Shaping a nanobody for glutathione S-transferase kappa

This site on glutathione S-transferase kappa from Hypocreales mixes nonpolar side chains with charges of both signs. A binder has to cover the greasy surface without leaving buried polar groups short of partners.

Target sequence: MPSARIDVYLDFASSFSYIAFADLEANREKLAANGVTIEYHPIFLGGINDASGNKPPWSLPAKAAYLSYDTPRALRRVGLSHLQTPDDLMAFGMTVQPLRAIHYIRAHYPKPVFLAAFHFLIDRFWTAPNRKIGDADVLRQVLLEATETVSGGPKLFTTAQVDEIMDGRAAFKDSLKKETDEALAKGAFGAPWIWATNAKGQEEPFFGSDRFNHVYAFLEIPFQDIAVLAPSKL

Starting nanobody: EVQLVESGGGLVQPGGSLRLSCAASGFTLDDYYMSWVRQAPGKGLEWIGRIGFLGYTKYNPSLKSLVTISRDNSKNTLYLQMNSLRAEDTATYYCARLKMGKIELEYWGQGTTVTVSS

Computed backbone of the complex, before any changes:
């Protein structure tokens, strides 16, 4: 009897998408205990930018300077201080190939395999040495390496399964477009884009990885918000 | 072998409309950003707009209300629809493919000439 849900539109090319994924997965059991389910929708951020007219924030020098302070804070909060931006993020951010592949995986594998594969791919995109998974040969190799956790464990896929994923991703061009269009129709101008549905069936958008206090208030679930505490006594 | 062949140019009266085609071969159109560019006689190149992997478009702001870029993936063909044509739209029109992961145009067609004249 799920009564509330969080739909997250995200891309491998967004470090803030990774932060949002990490934050939500750390809270998955508590969210489920409060009647909240999470659904991830891989979308093409480049397409969102093209259609909305938005630009990557680092393309404005003042925003780039601010990000040098803000991104480390956001990463540290979720235990991702080790992430590094690829040298050529524009070239790396051409992520249509891995996005089609992850749509294939979502359709043909159990949800835990989809989540593990998504996690492994975005982790290898953002962990040095950064993997350019938009390149089909690199994508194939990263899928062969993929394990149940980003730090190891059993392989997710056999060689035959990786070949099936690589061959099958072309059939998911329309699926990727449909969900990217869905995000745009819901007002998306970037990623992560969060569409929350509360128990009353009301829906609201949230942008970025730093709005979860507002998301949880809208969902009417228990959470601890930001408060200044009195000084400790000795 | 990558090839781009533009067609549909010709003589058009002011105020008229015209649709140009760009037939692509040697690659799948919707795997690349594609652009339309024009060059008026004696002038430099002018970027018209582009269409991306998923069909989203971006246009030169000065031309945005006058042009539409589309494609038909089943025919591997790119289109440029032009409306309310003026004498200043007289140019050779090219389609071009962006280099993967770059903003540079790497393959160009031979162009098709549009003349707007009464």
């Amino acid at each position: 009897m799920p009564s509330a849900r969080i739909d997250v539109y995200l891309d491998f090319a967004s470090s803030f998408s990774y932060i949002a994924f990490a934050d939500l997965e750390a809270n998955r059991e508590k969210l489920a205990a409060n009647g909240v389910t999470i659904e991830y929708h891989p979308i093409f951020l480049g397409g969102i930018n093209d259609a909305s007219g938005n630009k990557p924030p680092w393309s404005l020098p003042a925003k780039a300077a601010y990000l040098s302070y803000d991104t480390p804070r956001a990463l540290r909060r979720v235990g991702l201080s080790h992430l590094q931006t690829p040298d050529d993020l524009m070239a790396f951010g051409m992520t249509v190939q891995p996005l089609r592949a992850i749509h294939y995986i979502r359709a043909h594998y159990p949800k835990p395999v989809f989540l593990a594969a998504f996690h492994f791919l975005i982790d290898r995109f953002w962990t040095a040495p950064n993997r350019k998974i938009g390149d089909a040969d690199v994508l194939r190799q990263v899928l062969l390496e993929a394990t149940e956790t980003v730090s190891g464990g059993p392989k997710l896929f056999t060689t035959a399964q990786v070949d099936e994923i690589m061959d099958g991703r072309a059939a998911f061009k329309d699926s990727l477009k449909k969900e990217t269009d869905e995000a745009l129709a819901k007002g998306a101008f970037g990623a992560p884009w969060i569409w929350a549905t509360n128990a009353k069936g009301q829906e609201e958008p949230f942008f970025g990885s730093d709005r979860f206090n507002h998301v949880y208030a809208f969902l009417e679930i228990p959470f601890q918000d930001i408060a200044v505490l009195a000084p400790s006594k000795l | 072998e990558v090839q781009l062949v533009e067609s549909g140019g010709g003589l058009v009266q002011p105020g008229g409309s015209l649709r140009l085609s760009c037939a692509a071969s040697g690659f799948t159109l919707d795997d690349y950003y594609m652009s339309w560019v024009r060059q008026a006689p004696g002038k430099g190149l002018e970027w018209i707009g582009r269409i991306g992997f998923l069909g989203y478009t971006k246009y030169n702001p000065s031309l945005k209300s006058l042009v539409t870029i589309s494609r038909d993936n089943s025919k591997n063909t790119l289109y440029l629809q032009m409306n309310s044509l003026r004498a200043e739209d007289t140019a050779t029109y090219y389609c071009a493919r962006l280099k993967m992961g770059k903003i540079e145009l790497e393959y160009w067609g031979q162009g098709t000439t549009v003349t707007v004249s009464s």

All structures and outcomes here are computed, and none has been measured. Residues are numbered sequentially along each chain, not by an antibody scheme.

Problem: What is the expected effect of Tyr56→Asn, in the binder's CDR2 loop?

Solution: It is expected to diminish binding. Tyr56 lies against target Gly47, Ala51, Thr180 and Leu184 and hydrogen-bonds to Asp181. The mutant has no reliable pose, perhaps because asparagine cannot span that surface.

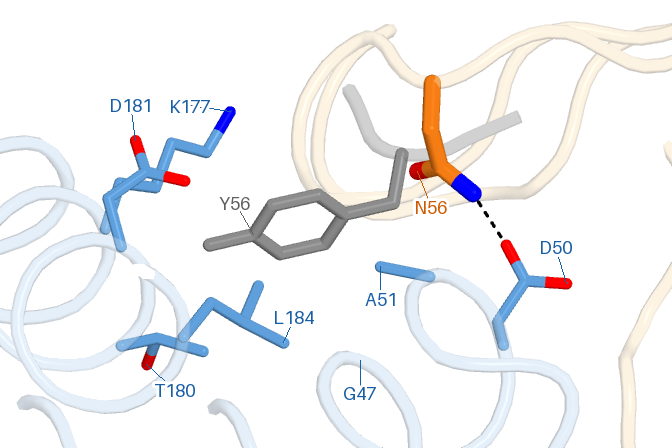
Tyr56→Asn, with the old side chain gray, the new one orange and target residues, including Asp181 and Leu184, blue. Here and below, any dashes link polar atoms that lie close in one sampled model; the discussion ignores those that don't recur across predictions.

Problem: The claim is that Tyr33→Phe, in CDR1, makes a better binder. Agree or disagree?

Solution: Disagree; it is predicted to bind worse. Tyr33 touches target Met94 and hydrogen-bonds to target Asp50. Phenylalanine lacks the hydroxyl for that bond, which may explain why the mutant's placement is uncertain.

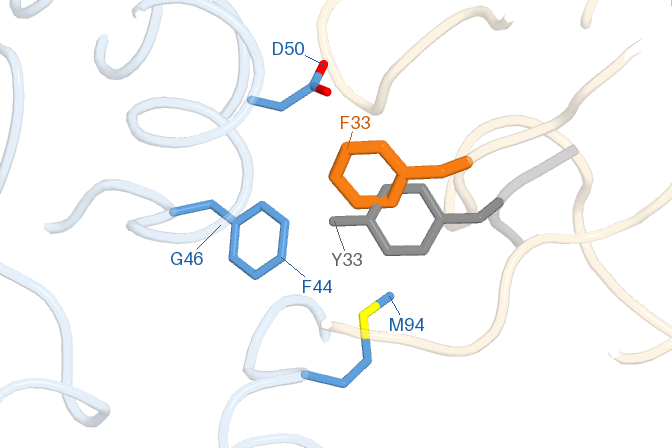
Tyr33→Phe beside target Phe44, Asp50 and Met94.

Problem: Imagine changing only Leu54→Tyr, in CDR2. How would affinity compare?

Solution: Predicted affinity is lower. Leu54 nestles among target Phe44, Leu176, Lys177 and Thr180. No dependable binding mode emerges with tyrosine, whose larger, polar-tipped ring may crowd this space.

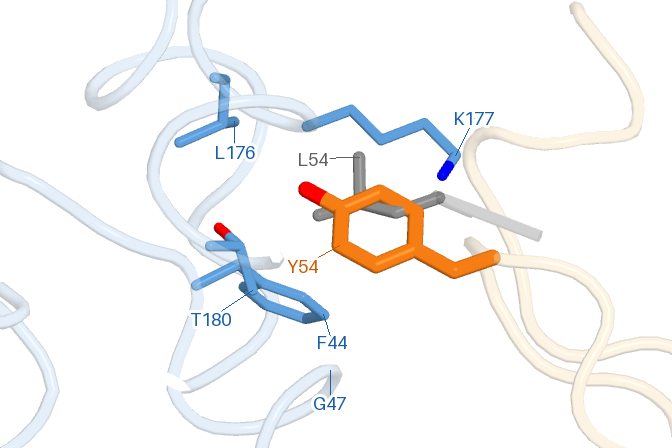
Leu54→Tyr among target Phe44, Leu176, Lys177 and Thr180.

Problem: Would the Tyr56→Arg mutant bind more weakly than the working design, or more strongly?

Solution: More weakly, by prediction, and its contacts cannot be assigned. Arginine could in principle pair with target Asp181, but a flexible, charged chain probably replaces the ring's packing poorly.

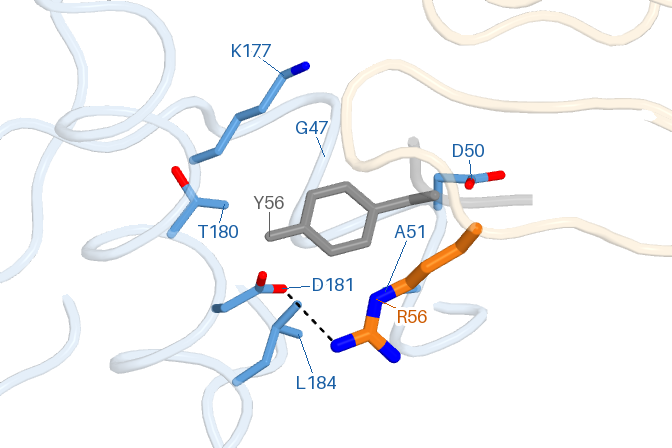
Tyr56→Arg near target Thr180, Asp181 and Leu184.

Problem: Is Asp30→Ser, in CDR1, expected to enhance or reduce affinity?

Solution: It is expected to reduce it. Asp30 forms a salt bridge with target Lys173, which neutral serine cannot do. That loss is a plausible cause, though the mutant's orientation is unresolved.

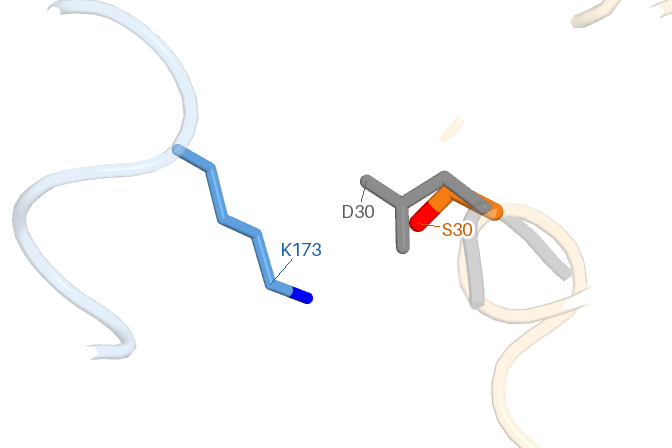
Asp30→Ser near target Lys173, with the mutant laid onto the earlier design's pose.

Problem: What should Met100→Pro, in CDR3, do to binding?

Solution: It is expected to enhance binding, and the working design takes it up. Met100 has no lasting contact, while proline just grazes target Ala91 and Met94. So light a touch explains little; proline may also help by stiffening the loop.

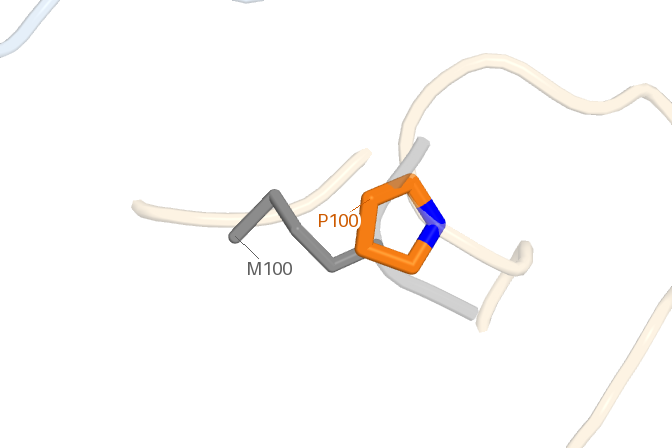
Met100→Pro, with no target residue close enough to draw.

Problem: Tyr56→Phe is claimed to improve on the new working design. Agree or disagree?

Solution: Disagree; modelled binding is far worse, with no trustworthy pose. The ring remains, but the hydroxyl that bonds to target Asp181 is gone, suggesting that packing alone is insufficient here.

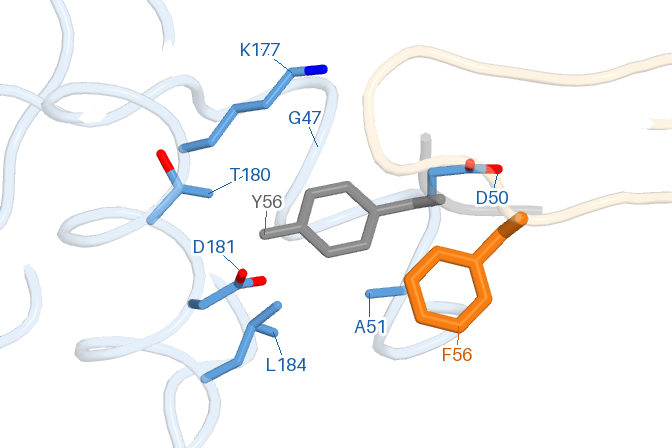
Tyr56→Phe beside target Ala51, Thr180 and Asp181.

Problem: Suppose the only difference is Ile103→Asp, in CDR3. How would affinity compare?

Solution: Computed affinity is higher, so Asp103 joins Pro100 in the working design. Neither isoleucine nor aspartate makes steady contact with the target, so the contacts do not explain the gain.

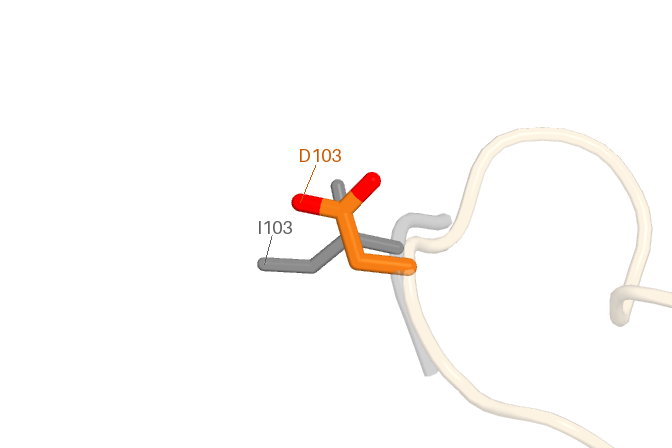
Ile103→Asp, with no target residue within drawing range.

Problem: Would the Tyr33→Ile mutant bind more weakly or more strongly?

Solution: Far more weakly, the prediction says. Tyr33 rests against target Asp50 and Met94 and hydrogen-bonds to the former. Branched isoleucine offers neither ring nor hydroxyl, a likely reason the mutant cannot be placed reliably.

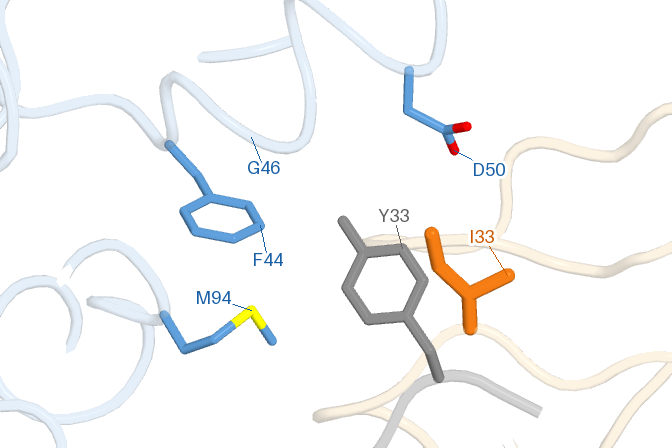
Tyr33→Ile near target Phe44, Asp50 and Met94.

Problem: Is Asp30→Glu likely to enhance affinity or reduce it?

Solution: A reduction is expected. The salt bridge to target Lys173 survives, but the packing against it goes. Binder Asp31 also loses its bridge to target Arg100, and binder Tyr33 its contacts with target Asp50, which binder Lys58 now touches. The longer side chain seems to shift the interface.

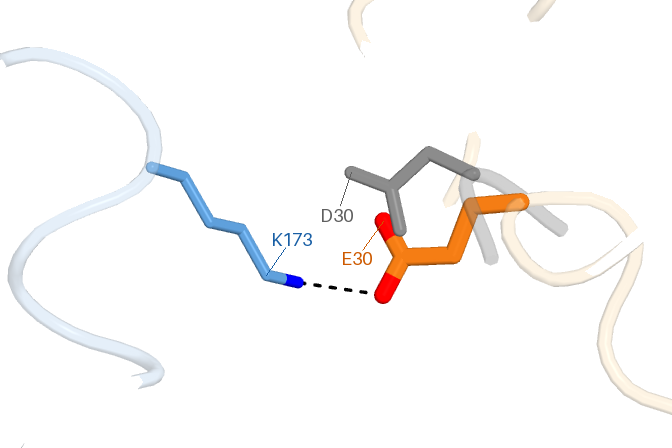
Asp30→Glu beside target Lys173.

Problem: In brief, what effect should Tyr56→Gln have?

Solution: It is expected to diminish binding greatly, and no convincing complex results. Glutamine can form hydrogen bonds, but probably cannot reproduce the ring's broad contact with target Gly47, Ala51, Thr180 and Leu184.

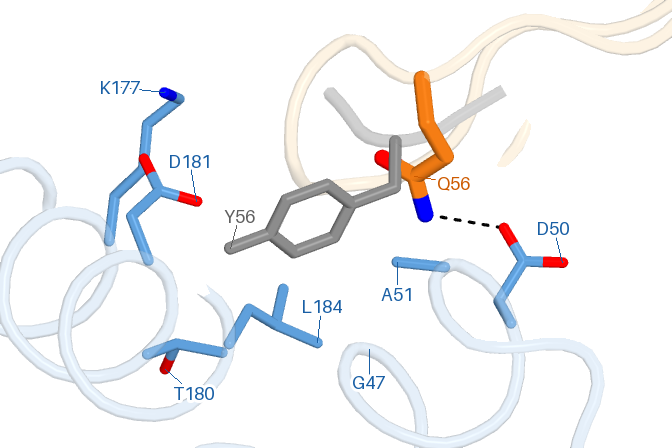
Tyr56→Gln amid target Gly47, Ala51, Thr180 and Leu184.

Problem: Consider the claim that the Asp30→Phe mutant binds better. Agree or disagree?

Solution: Disagree; it is predicted to bind far worse. Aspartate both leans on target Lys173 and pairs with its charge. Phenylalanine removes the charge and adds bulk, which may be why no clear pose remains.

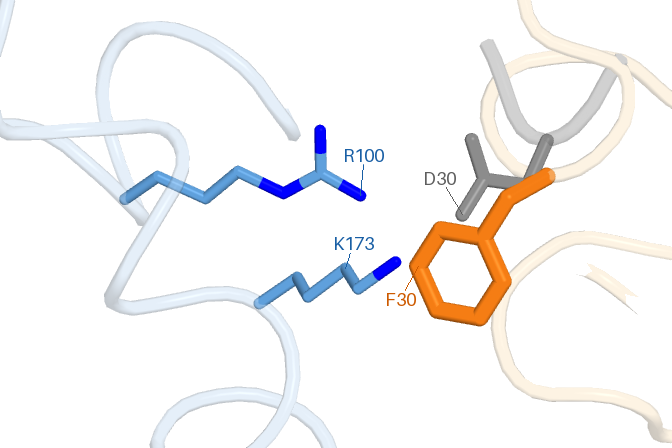
Asp30→Phe near target Arg100 and Lys173.

Problem: Picture the working design with just Phe53→Pro, in CDR2. How would affinity compare?

Solution: Predicted affinity is far higher, and the change is kept. Phenylalanine contacts target Phe44, Met94 and Val96; proline retains Phe44 and Val96. Binder Pro100 now settles against target Met94, and binder Asp30 gains a backbone hydrogen bond to target Arg100. The compact, rigid residue may let neighbouring loops sit closer.

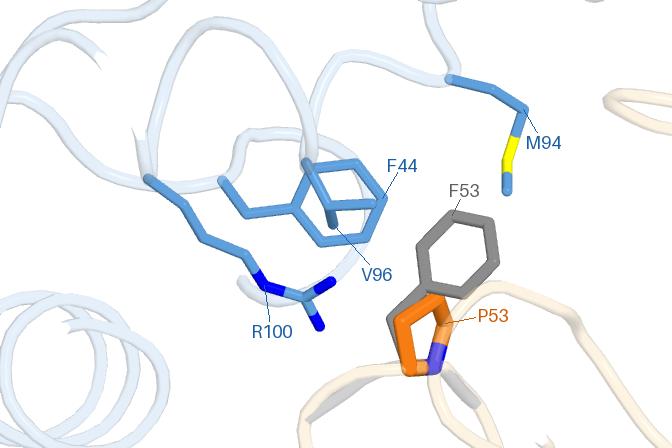
Phe53→Pro with target Phe44, Met94, Val96 and Arg100.

Problem: Would Tyr56→Asp make binding weaker or stronger?

Solution: Far weaker, as modelled. Tyrosine's packing and its bond to target Asp181 give way to a glancing touch on target Lys177. Binder Tyr33 loses its hydrogen bond, and contacts around target Arg100 rearrange. Aspartate is short, and target Asp50 and Asp181 may repel it.

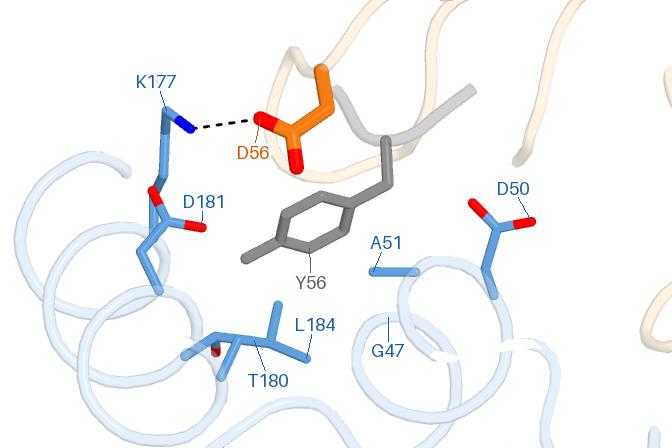
Tyr56→Asp near target Asp50, Lys177 and Asp181.

Problem: Is Leu29→Phe, in CDR1, expected to raise or lower affinity?

Solution: It is expected to lower it, so leucine stays. Neither residue holds a target contact, but neighbouring Asp30 loses its backbone bond to target Arg100 and its packing against target Lys173, and binder Tyr56 trades one contact for another. The larger ring may distort CDR1.

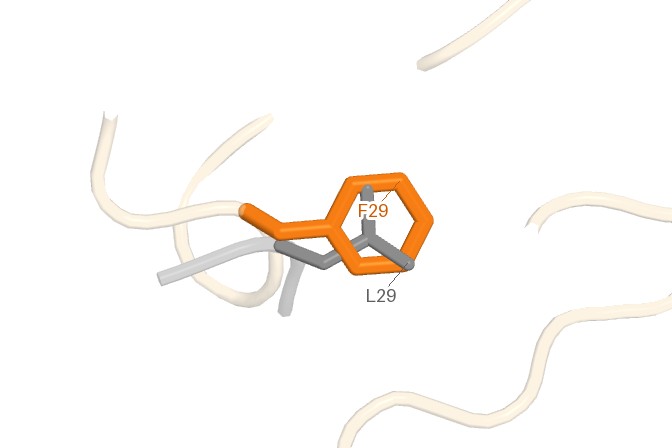
Leu29→Phe, with no target residue near enough to show.

The best design carries Phe53→Pro, Met100→Pro and Ile103→Asp. It is predicted to bind far better than the start, with a confidently modelled interface.

Final sequence: EVQLVESGGGLVQPGGSLRLSCAASGFTLDDYYMSWVRQAPGKGLEWIGRIGPLGYTKYNPSLKSLVTISRDNSKNTLYLQMNSLRAEDTATYYCARLKPGKDELEYWGQGTTVTVSS

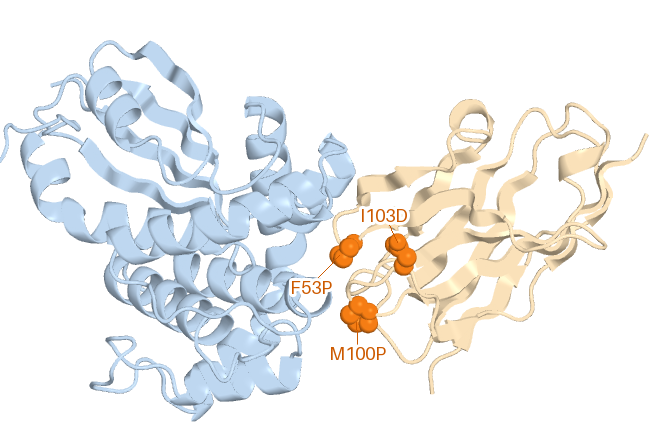
The final complex, with the target pale blue, the binder pale orange and side chains that differ from the start as orange spheres.

The predictions favor tyrosines at binder positions 33 and 56, each laying a ring on the surface and offering a hydroxyl to a target aspartate. They favor leucine over tyrosine at 54, and a short acid, aspartate, at 30 opposite target Lys173. Binder Asp31, Arg50 and Lys102 pair with target Arg100, Asp50 and Asp88 respectively, although no mutant tests them directly.

Proline is favored at 53 and 100, against the nonpolar patch of target Phe44, Met94 and Val96. Aspartate is favored at 103, for reasons the contacts do not reveal. The changes to avoid are replacing either tyrosine, even with phenylalanine, neutralizing or lengthening Asp30, and adding aromatic bulk at 29 or 54.